# Designing a nanobody against a bacterial DUF4258 protein

The target is a bacterial DUF4258 domain-containing protein, possibly shown here as a single domain.

Target sequence: MNCATIRFSRHAFERMFERGLSPALIEQSIATAEPIKAYPDDRPYPSVLLLAFHRQTPVHLVVARDPVTENCVVVTVYIPDAKRWHEDFKTRRDQ

Starting nanobody, numbered sequentially along its chain: QVQLVESGGGLVQPGGSLRLSCAASGSIFSIHSQGWYRQAPGKQRELVAHIYSSGSTKYADSVKGRFTISRDNAKNTVYLQMNSLKPEDTAVYYCNERNLIPVNDPDGGAILIPSWGQGTQVTVSS

Here is the predicted structure of the unmutated complex.
Amino acid sequence: MNCATIRFSRHAFERMFERGLSPALIEQSIATAEPIKAYPDDRPYPSVLLLAFHRQTPVHLVVARDPVTENCVVVTVYIPDAKRWHEDFKTRRDQ
Amino acid sequence: QVQLVESGGGLVQPGGSLRLSCAASGSIFSIHSQGWYRQAPGKQRELVAHIYSSGSTKYADSVKGRFTISRDNAKNTVYLQMNSLKPEDTAVYYCNERNLIPVNDPDGGAILIPSWGQGTQVTVSS
Repeated sequence: MNCATIRFSRHAFERMFERGLSPALIEQSIATAEPIKAYPDDRPYPSVLLLAFHRQTPVHLVVARDPVTENCVVVTVYIPDAKRWHEDFKTRRDQ
Repeated sequence: QVQLVESGGGLVQPGGSLRLSCAASGSIFSIHSQGWYRQAPGKQRELVAHIYSSGSTKYADSVKGRFTISRDNAKNTVYLQMNSLKPEDTAVYYCNERNLIPVNDPDGGAILIPSWGQGTQVTVSS
């Protein structure tokens, strides 16, 4: 995913801090992460769920992107729970 | 605050090589990321290569295998080695550095935003 700028909300910073994830790591992760789900109806801009790995640990990032300016916002960051996600961390285990 | 000065552009024949340099000042170079972008007349500025503080790199598909981004943290300088140059590589090449700055709005937070150099012309012509 290409971003002209990357904004971190206060919420995203708190999640990053709790998980020891720096802004530099998130910048790199957005650039190389695999998109696994799109939310085209999200407002104010469409968002994407991205999968990245930090030292073999899966990380999920929700990133909203203005399609005109390419300005990005990190909405949230979390470590996917193996009880809720299959081993590839791309598919929910629903139910 | 951040100042970026590109050099090393010029005229070269197809198949030739050039090495671009970008000297940065006014920030802590090693903790930030730097990139090379290019803009041909009538086209939008596009990513060529980016290097992250970890040393990891990203390249546009059109330049993979021909261009190499590197940096020297002791000299606060990022480089672009361009080999096997083609006429479609003709453009103004810009370096940037993304710096984290606070956002002044009610929600707070911060933004990674690029500072840009003045650009250096690369012309590939027979």

The site combines a strand (Thr5 to Phe8), neighboring loops and helices bearing Phe13, Pro23, Glu27 and Gln28. The nanobody's CDR3 loop initially pairs with the strand, while CDR1 and CDR2 meet the helix around Glu27.

All structures and binding effects here are model predictions, not experimental findings. Each round makes substitutions in the nanobody baseline, the best design so far.

## Round 1

Problem: What do Asp105Tyr and Asp107Ala, both in CDR3, do to the starting design?

Solution: Predicted affinity falls sharply. Asp105 forms a salt bridge with target Arg7 in the baseline, whereas Asp107 only grazes target Arg10. Losing the charge pair is a plausible cause, but the variant has no reliable structure to inspect.

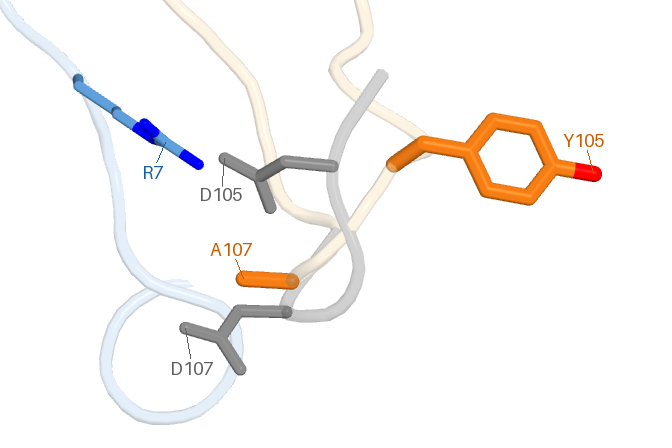
Asp105Tyr and Asp107Ala are shown with target Arg7, with old side chains gray, new ones orange and target residues blue. The close-ups each come from a single predicted structure, whose polar contacts are dashed; the discussion ignores those that don't recur across predictions.

## Round 2

Problem: How do Asp107Gln and Ala110Val in CDR3 compare with the baseline?

Solution: Predicted affinity rises, and both substitutions are kept. Val110 preserves alanine's backbone hydrogen bond with target Phe8 and its contact with Phe13, and adds packing against Phe8, which binder Leu100 relinquishes. Gln107 only brushes the target, while binder Gly108 gains a backbone hydrogen bond to Arg7. Valine's extra nonpolar surface may suit this aromatic patch.

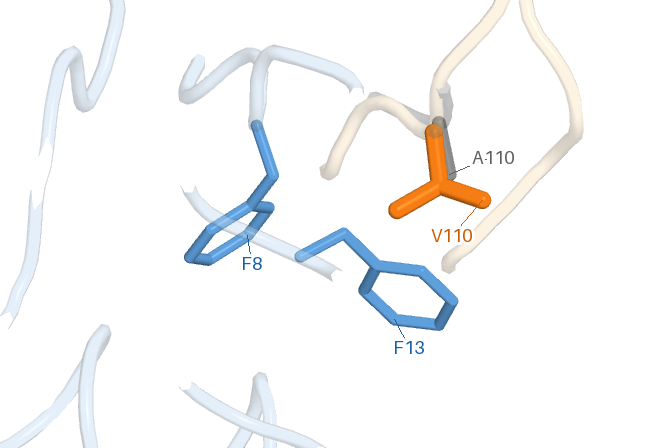
Ala110Val is shown with target Phe8 and Phe13.

## Round 3

Problem: What follows from Ser33Gln in CDR1 and Val103Asp in CDR3?

Solution: The variant is expected to be a much weaker binder. In the baseline, Ser33 hydrogen-bonds to target Glu27 and Val103 lies against Arg7. Glutamine may be too long, or aspartate too polar, but no dependable model emerges to tell.

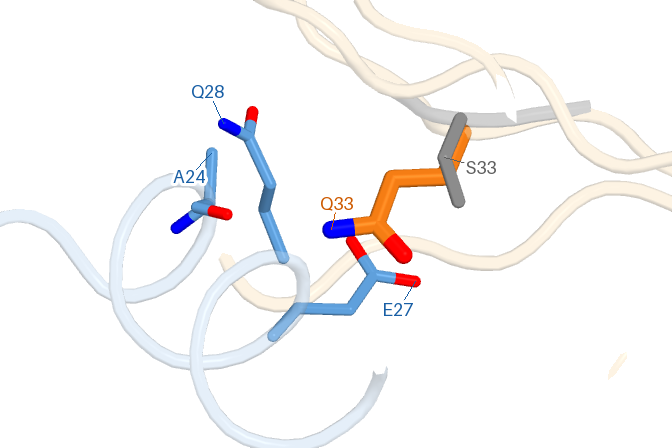
Ser33Gln is overlaid on the earlier pose with target Ala24, Glu27 and Gln28.

## Round 4

Problem: How does the design fare with Lys58Asn in CDR2 and Asn104Leu in CDR3?

Solution: It is expected to be a stronger binder and becomes the baseline. Position 58 trades a hydrogen bond to the target's Ala31 backbone for packing against Thr32. Position 104 has no lasting contact either way. This exchange does not clearly explain the gain.

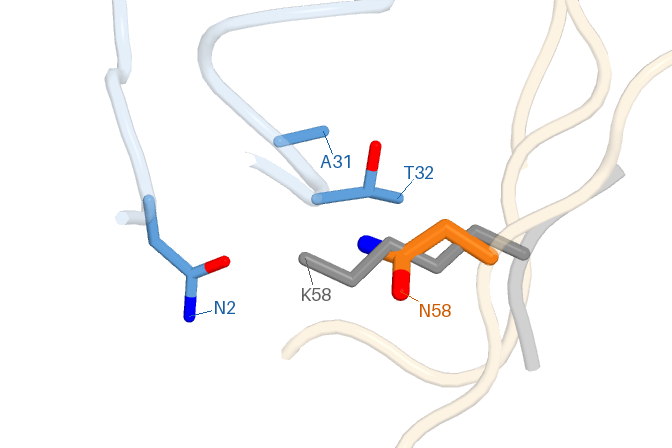
Lys58Asn is shown with target Asn2, Ala31 and Thr32.

## Round 5

Problem: What is the effect of Ser54Gly and Ser56Thr in CDR2?

Solution: Predicted affinity is essentially unchanged, so the baseline stays. Both serines hydrogen-bond to target Gln28. Glycine gives up that bond, while threonine retains it and adds packing, so the effects may cancel.

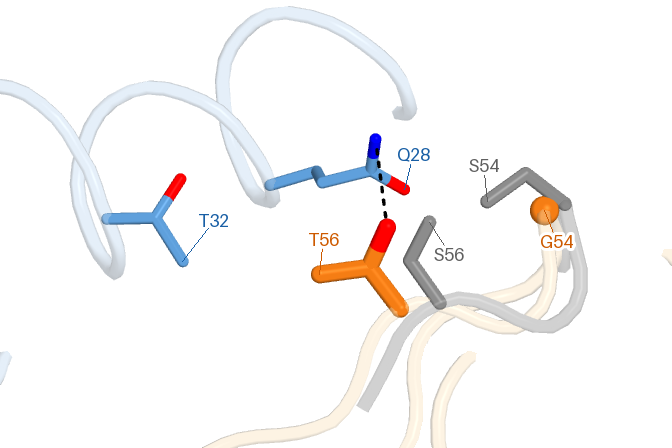
Ser54Gly and Ser56Thr are shown with target Gln28 and Thr32.

## Round 6

Problem: What happens with Ser33Asn in CDR1 and Asn58Asp in CDR2?

Solution: Predicted affinity falls. Asn33 keeps the hydrogen bond to target Glu27 and adds one to the Ala24 backbone. However, Asp58 leaves target Thr32, and binder Tyr52 loses Glu27. Those losses may outweigh the new contacts.

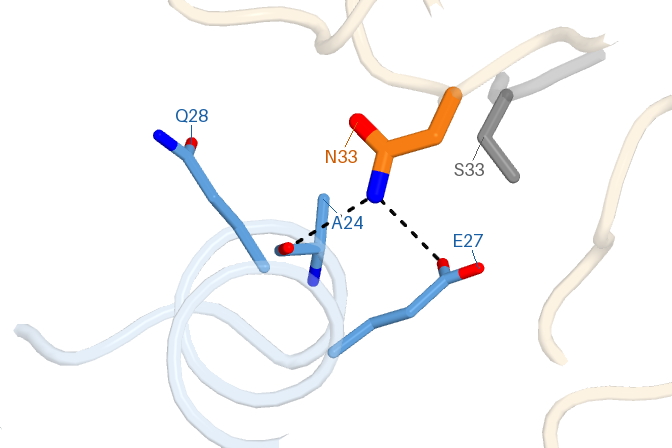
Ser33Asn is shown with target Ala24, Glu27 and Gln28.

## Round 7

Problem: How do Asp105Tyr and Leu112Tyr in CDR3 affect binding?

Solution: A much weaker binder is expected. The Arg7 salt bridge is again removed, and a large polar ring replaces the leucine nestled against target Ile6, Phe8 and Glu27. Either could be responsible, and the variant's placement is uncertain.

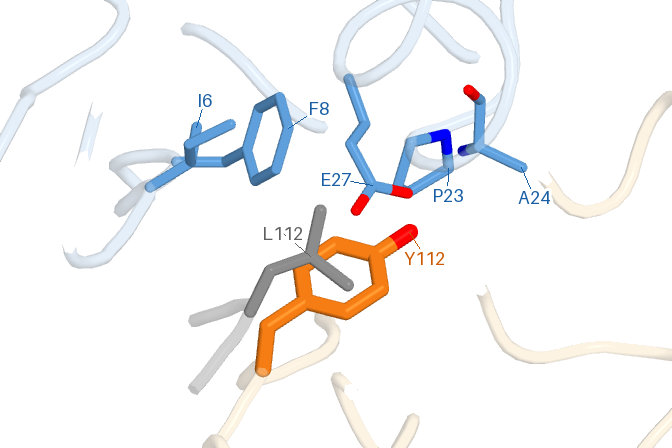
Leu112Tyr is overlaid on the earlier pose with target Ile6, Phe8, Pro23, Ala24 and Glu27.

## Round 8

Problem: What results from Ser33Gly in CDR1 and Leu112Ile in CDR3?

Solution: Predicted affinity falls steeply. Gly33 lacks the hydroxyl that bonds to target Glu27. Ile112 keeps its backbone hydrogen bond with target Ile6 but swaps packing against that residue for Pro23. Isoleucine branches nearer the backbone than leucine and may fit less well.

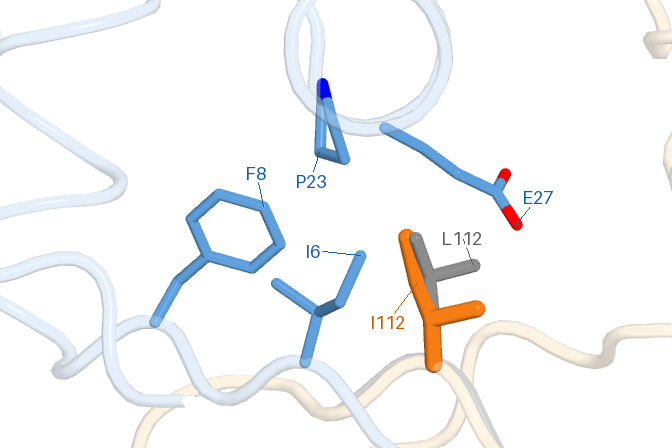
Leu112Ile is shown with target Ile6, Phe8, Pro23 and Glu27.

## Round 9

Problem: What do His32Asn in CDR1 and Gly109Met in CDR3 do?

Solution: Predicted affinity rises, making this the baseline. Position 32 has no persistent contact before or after. Where glycine only skims the target, Met109 rests against Arg7 and Val73, probably burying nonpolar surface.

The pose also shifts. Framework Tyr37 and Leu47 reach target Asn2, and binder His50 hydrogen-bonds to Glu27. Some CDR3 packing against Thr5, Pro23 and Glu27 is lost.

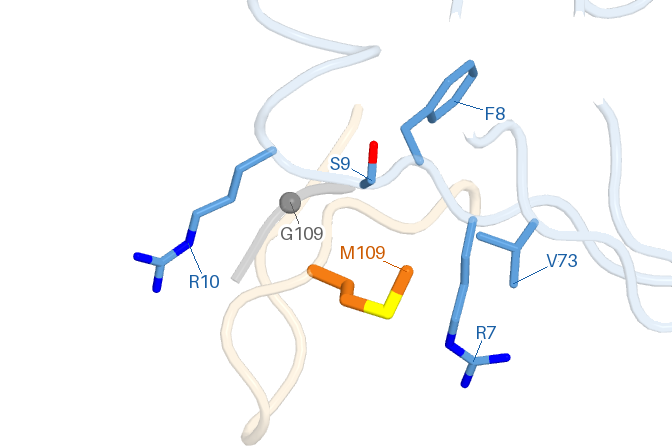
Gly109Met is shown with target Arg7, Phe8, Ser9, Arg10 and Val73.

## Round 10

Problem: How do Tyr52Ser in CDR2 and Gly108Ala in CDR3 compare with the baseline?

Solution: Predicted affinity falls far below it. Tyr52 covers target Glu27, Gln28 and Ala31, a surface serine is too small to span. Gly108 makes a backbone hydrogen bond to target Arg10, which may need glycine's flexibility. Without a trustworthy structure, both explanations remain tentative.

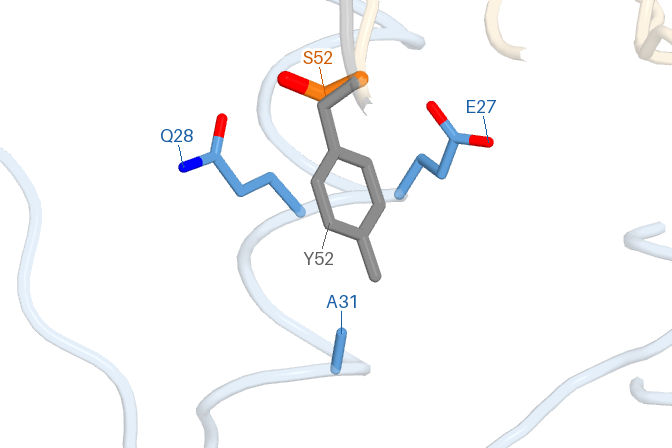
Tyr52Ser is overlaid on the earlier pose with target Glu27, Gln28 and Ala31.

## Round 11

Problem: What is the outcome of Tyr52Phe in CDR2 and Leu112Ile in CDR3?

Solution: This variant is expected to be a far weaker binder. Phe52 retains tyrosine's packing. Ile112 keeps its backbone bond and target Phe8 but no longer packs against Ile6 or Pro23, and binder Tyr37 loses target Asn2. Suspicion falls on isoleucine, although the missing tyrosine hydroxyl could also matter.

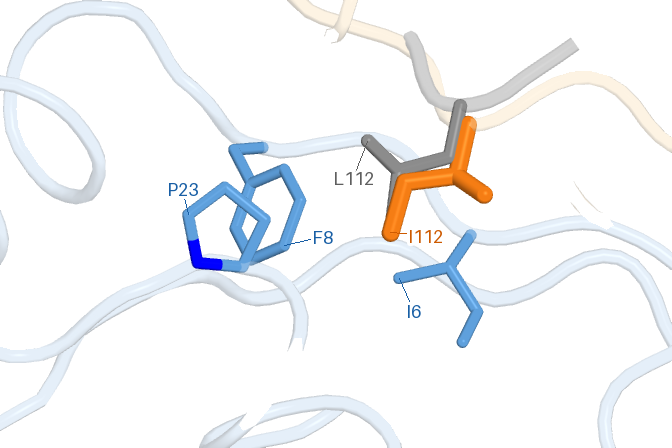
Leu112Ile is shown with target Ile6, Phe8 and Pro23.

## Round 12

Problem: What comes of Pro102Trp and Met109Leu in CDR3?

Solution: There is a large fall in predicted affinity. Trp102 keeps target Phe13 but loses Pro23, and Leu109 abandons Arg7 and Val73 for Phe13. The hydrogen bonds from binder Tyr37 and His50 also vanish. Side-chain shape seems to matter here beyond hydrophobicity.

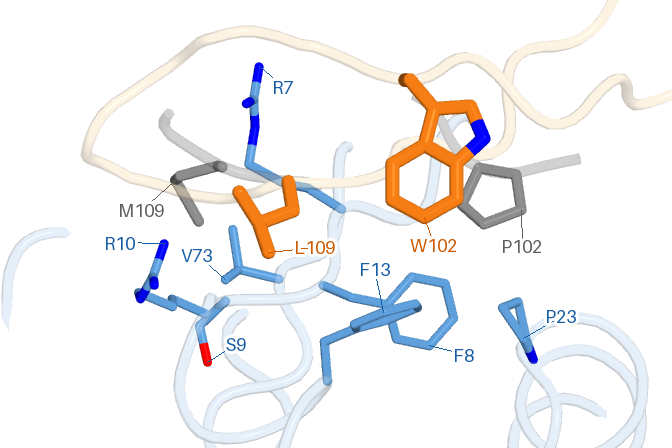
Pro102Trp and Met109Leu are shown with target Arg7, Phe8, Phe13, Pro23 and Val73.

## Round 13

Problem: How does binding respond to Pro102Val and Ile111Ser in CDR3?

Solution: Predicted affinity falls substantially. Val102 still meets target Phe13 and Pro23, but Ser111 hardly reaches Arg7, against which isoleucine packs. Binder Tyr37 and His50 again lose their hydrogen bonds. Reduced nonpolar contact or the loss of proline's rigidity could contribute.

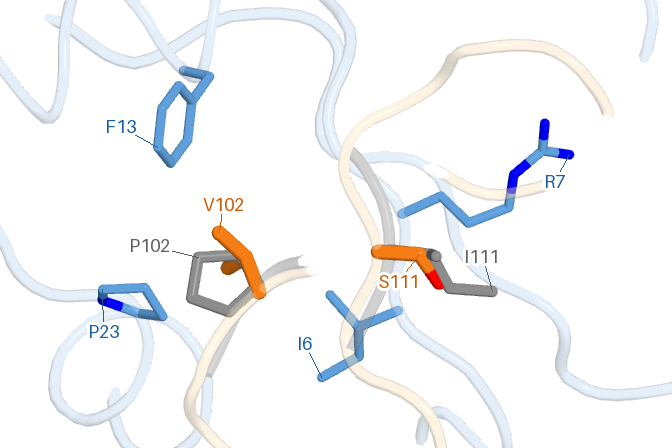
Pro102Val and Ile111Ser are shown with target Ile6, Arg7, Phe13 and Pro23.

## Round 14

Problem: What do Ser56Tyr in CDR2 and Leu112Phe in CDR3 yield?

Solution: The expected result is a much weaker binder. Rings replace both the serine bonded to target Gln28 and the leucine among Ile6, Phe8 and Pro23. Crowding is plausible, but no convincing arrangement is predicted.

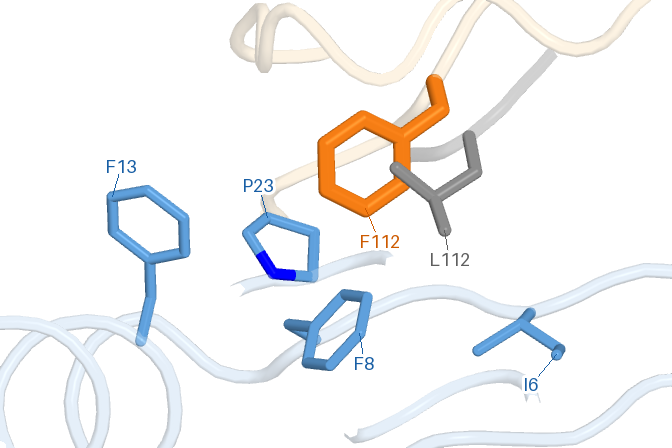
Leu112Phe is shown with target Ile6, Phe8, Phe13 and Pro23.

## Round 15

Problem: What is the effect of Ser54Gln in CDR2 and Arg98Leu in CDR3?

Solution: Predicted affinity falls. Leu98 preserves packing against target Ile6 and Glu27 but cannot supply arginine's salt bridge to Glu27 or its hydrogen bond to the Cys3 backbone. Gln54 loses serine's bond to Gln28, and binder Met109 leaves Val73. The missing polar interactions probably count.

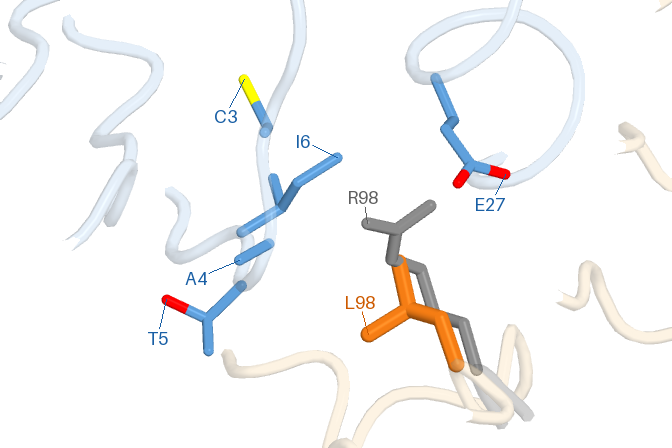
Arg98Leu is shown with target Cys3, Ala4, Thr5, Ile6 and Glu27.

## Round 16

Problem: How do Ile31Leu in CDR1 and Met109Gly in CDR3 fare?

Solution: The design is expected to be a weaker binder. Position 31 has no stable contact either way. Gly109 gives up target Arg7 and Val73, and the Tyr37, Leu47 and His50 contacts from round 9 disappear. This suggests methionine supports that pose, though neither round changes it alone.

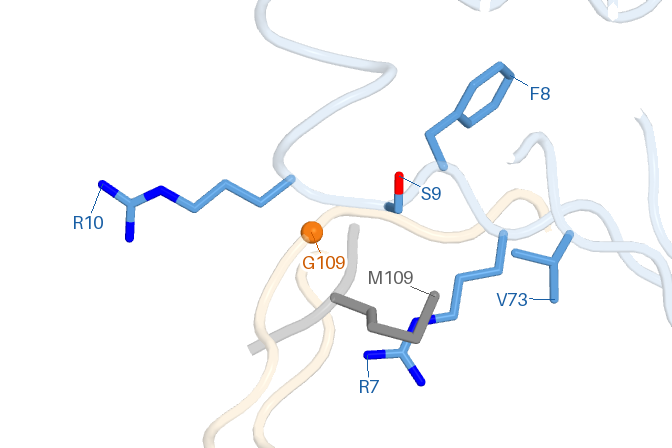
Met109Gly is shown with target Arg7, Phe8, Ser9, Arg10 and Val73.

## Round 17

Problem: What follows from Ser53Pro in CDR2 and Leu112Ile in CDR3?

Solution: Predicted affinity falls markedly. Ser53 only grazes target Ala24, but proline could distort CDR2. Isoleucine again replaces the leucine contacting target Ile6, Phe8 and Pro23. The model is too uncertain to separate these effects.

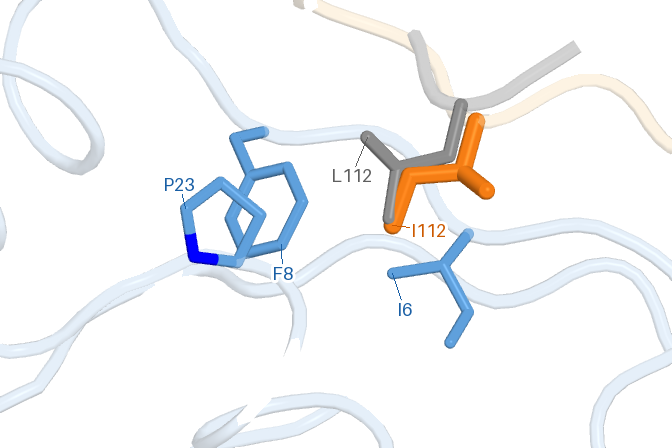
Leu112Ile is shown with target Ile6, Phe8 and Pro23.

## The best design

The round 9 design is best overall, carrying His32Asn, Lys58Asn, Asn104Leu, Asp107Gln, Gly109Met and Ala110Val. Its interface is modelled with confidence, and it is expected to be a much stronger binder than the starting nanobody.

Final sequence: QVQLVESGGGLVQPGGSLRLSCAASGSIFSINSQGWYRQAPGKQRELVAHIYSSGSTNYADSVKGRFTISRDNAKNTVYLQMNSLKPEDTAVYYCNERNLIPVLDPQGMVILIPSWGQGTQVTVSS

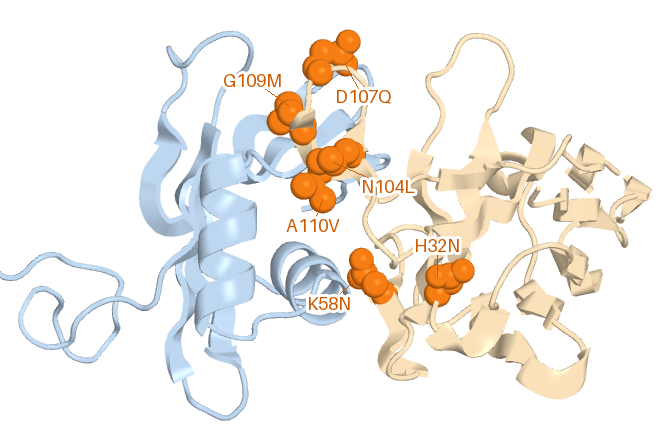
The final complex shows the target in pale blue, the binder in pale orange and side chains that differ from the start as orange spheres.

## What this target wants

The predictions favor a CDR3 that pairs with the target strand, with binder Val110 and Leu112 making backbone hydrogen bonds to Phe8 and Ile6. Nonpolar side chains complete the fit: valine at 110 and proline at 102 against Phe13, leucine at 112 among Ile6, Phe8 and Pro23, isoleucine at 111 against Arg7, and methionine at 109 reaching Val73.

They also favor complementary charges, with binder Asp105 facing target Arg7 and binder Arg98 facing Glu27. Along the helix, Ser33 and His50 hydrogen-bond to Glu27, small hydroxyl side chains at 54 and 56 meet Gln28, and Tyr52 provides broad packing.

The predictions disfavor removing either salt bridge, replacing Ser33 or Pro102, shrinking positions 52, 109 or 111, and exchanging Leu112 for isoleucine or an aromatic residue. Because substitutions come in pairs, each individual preference remains an inference.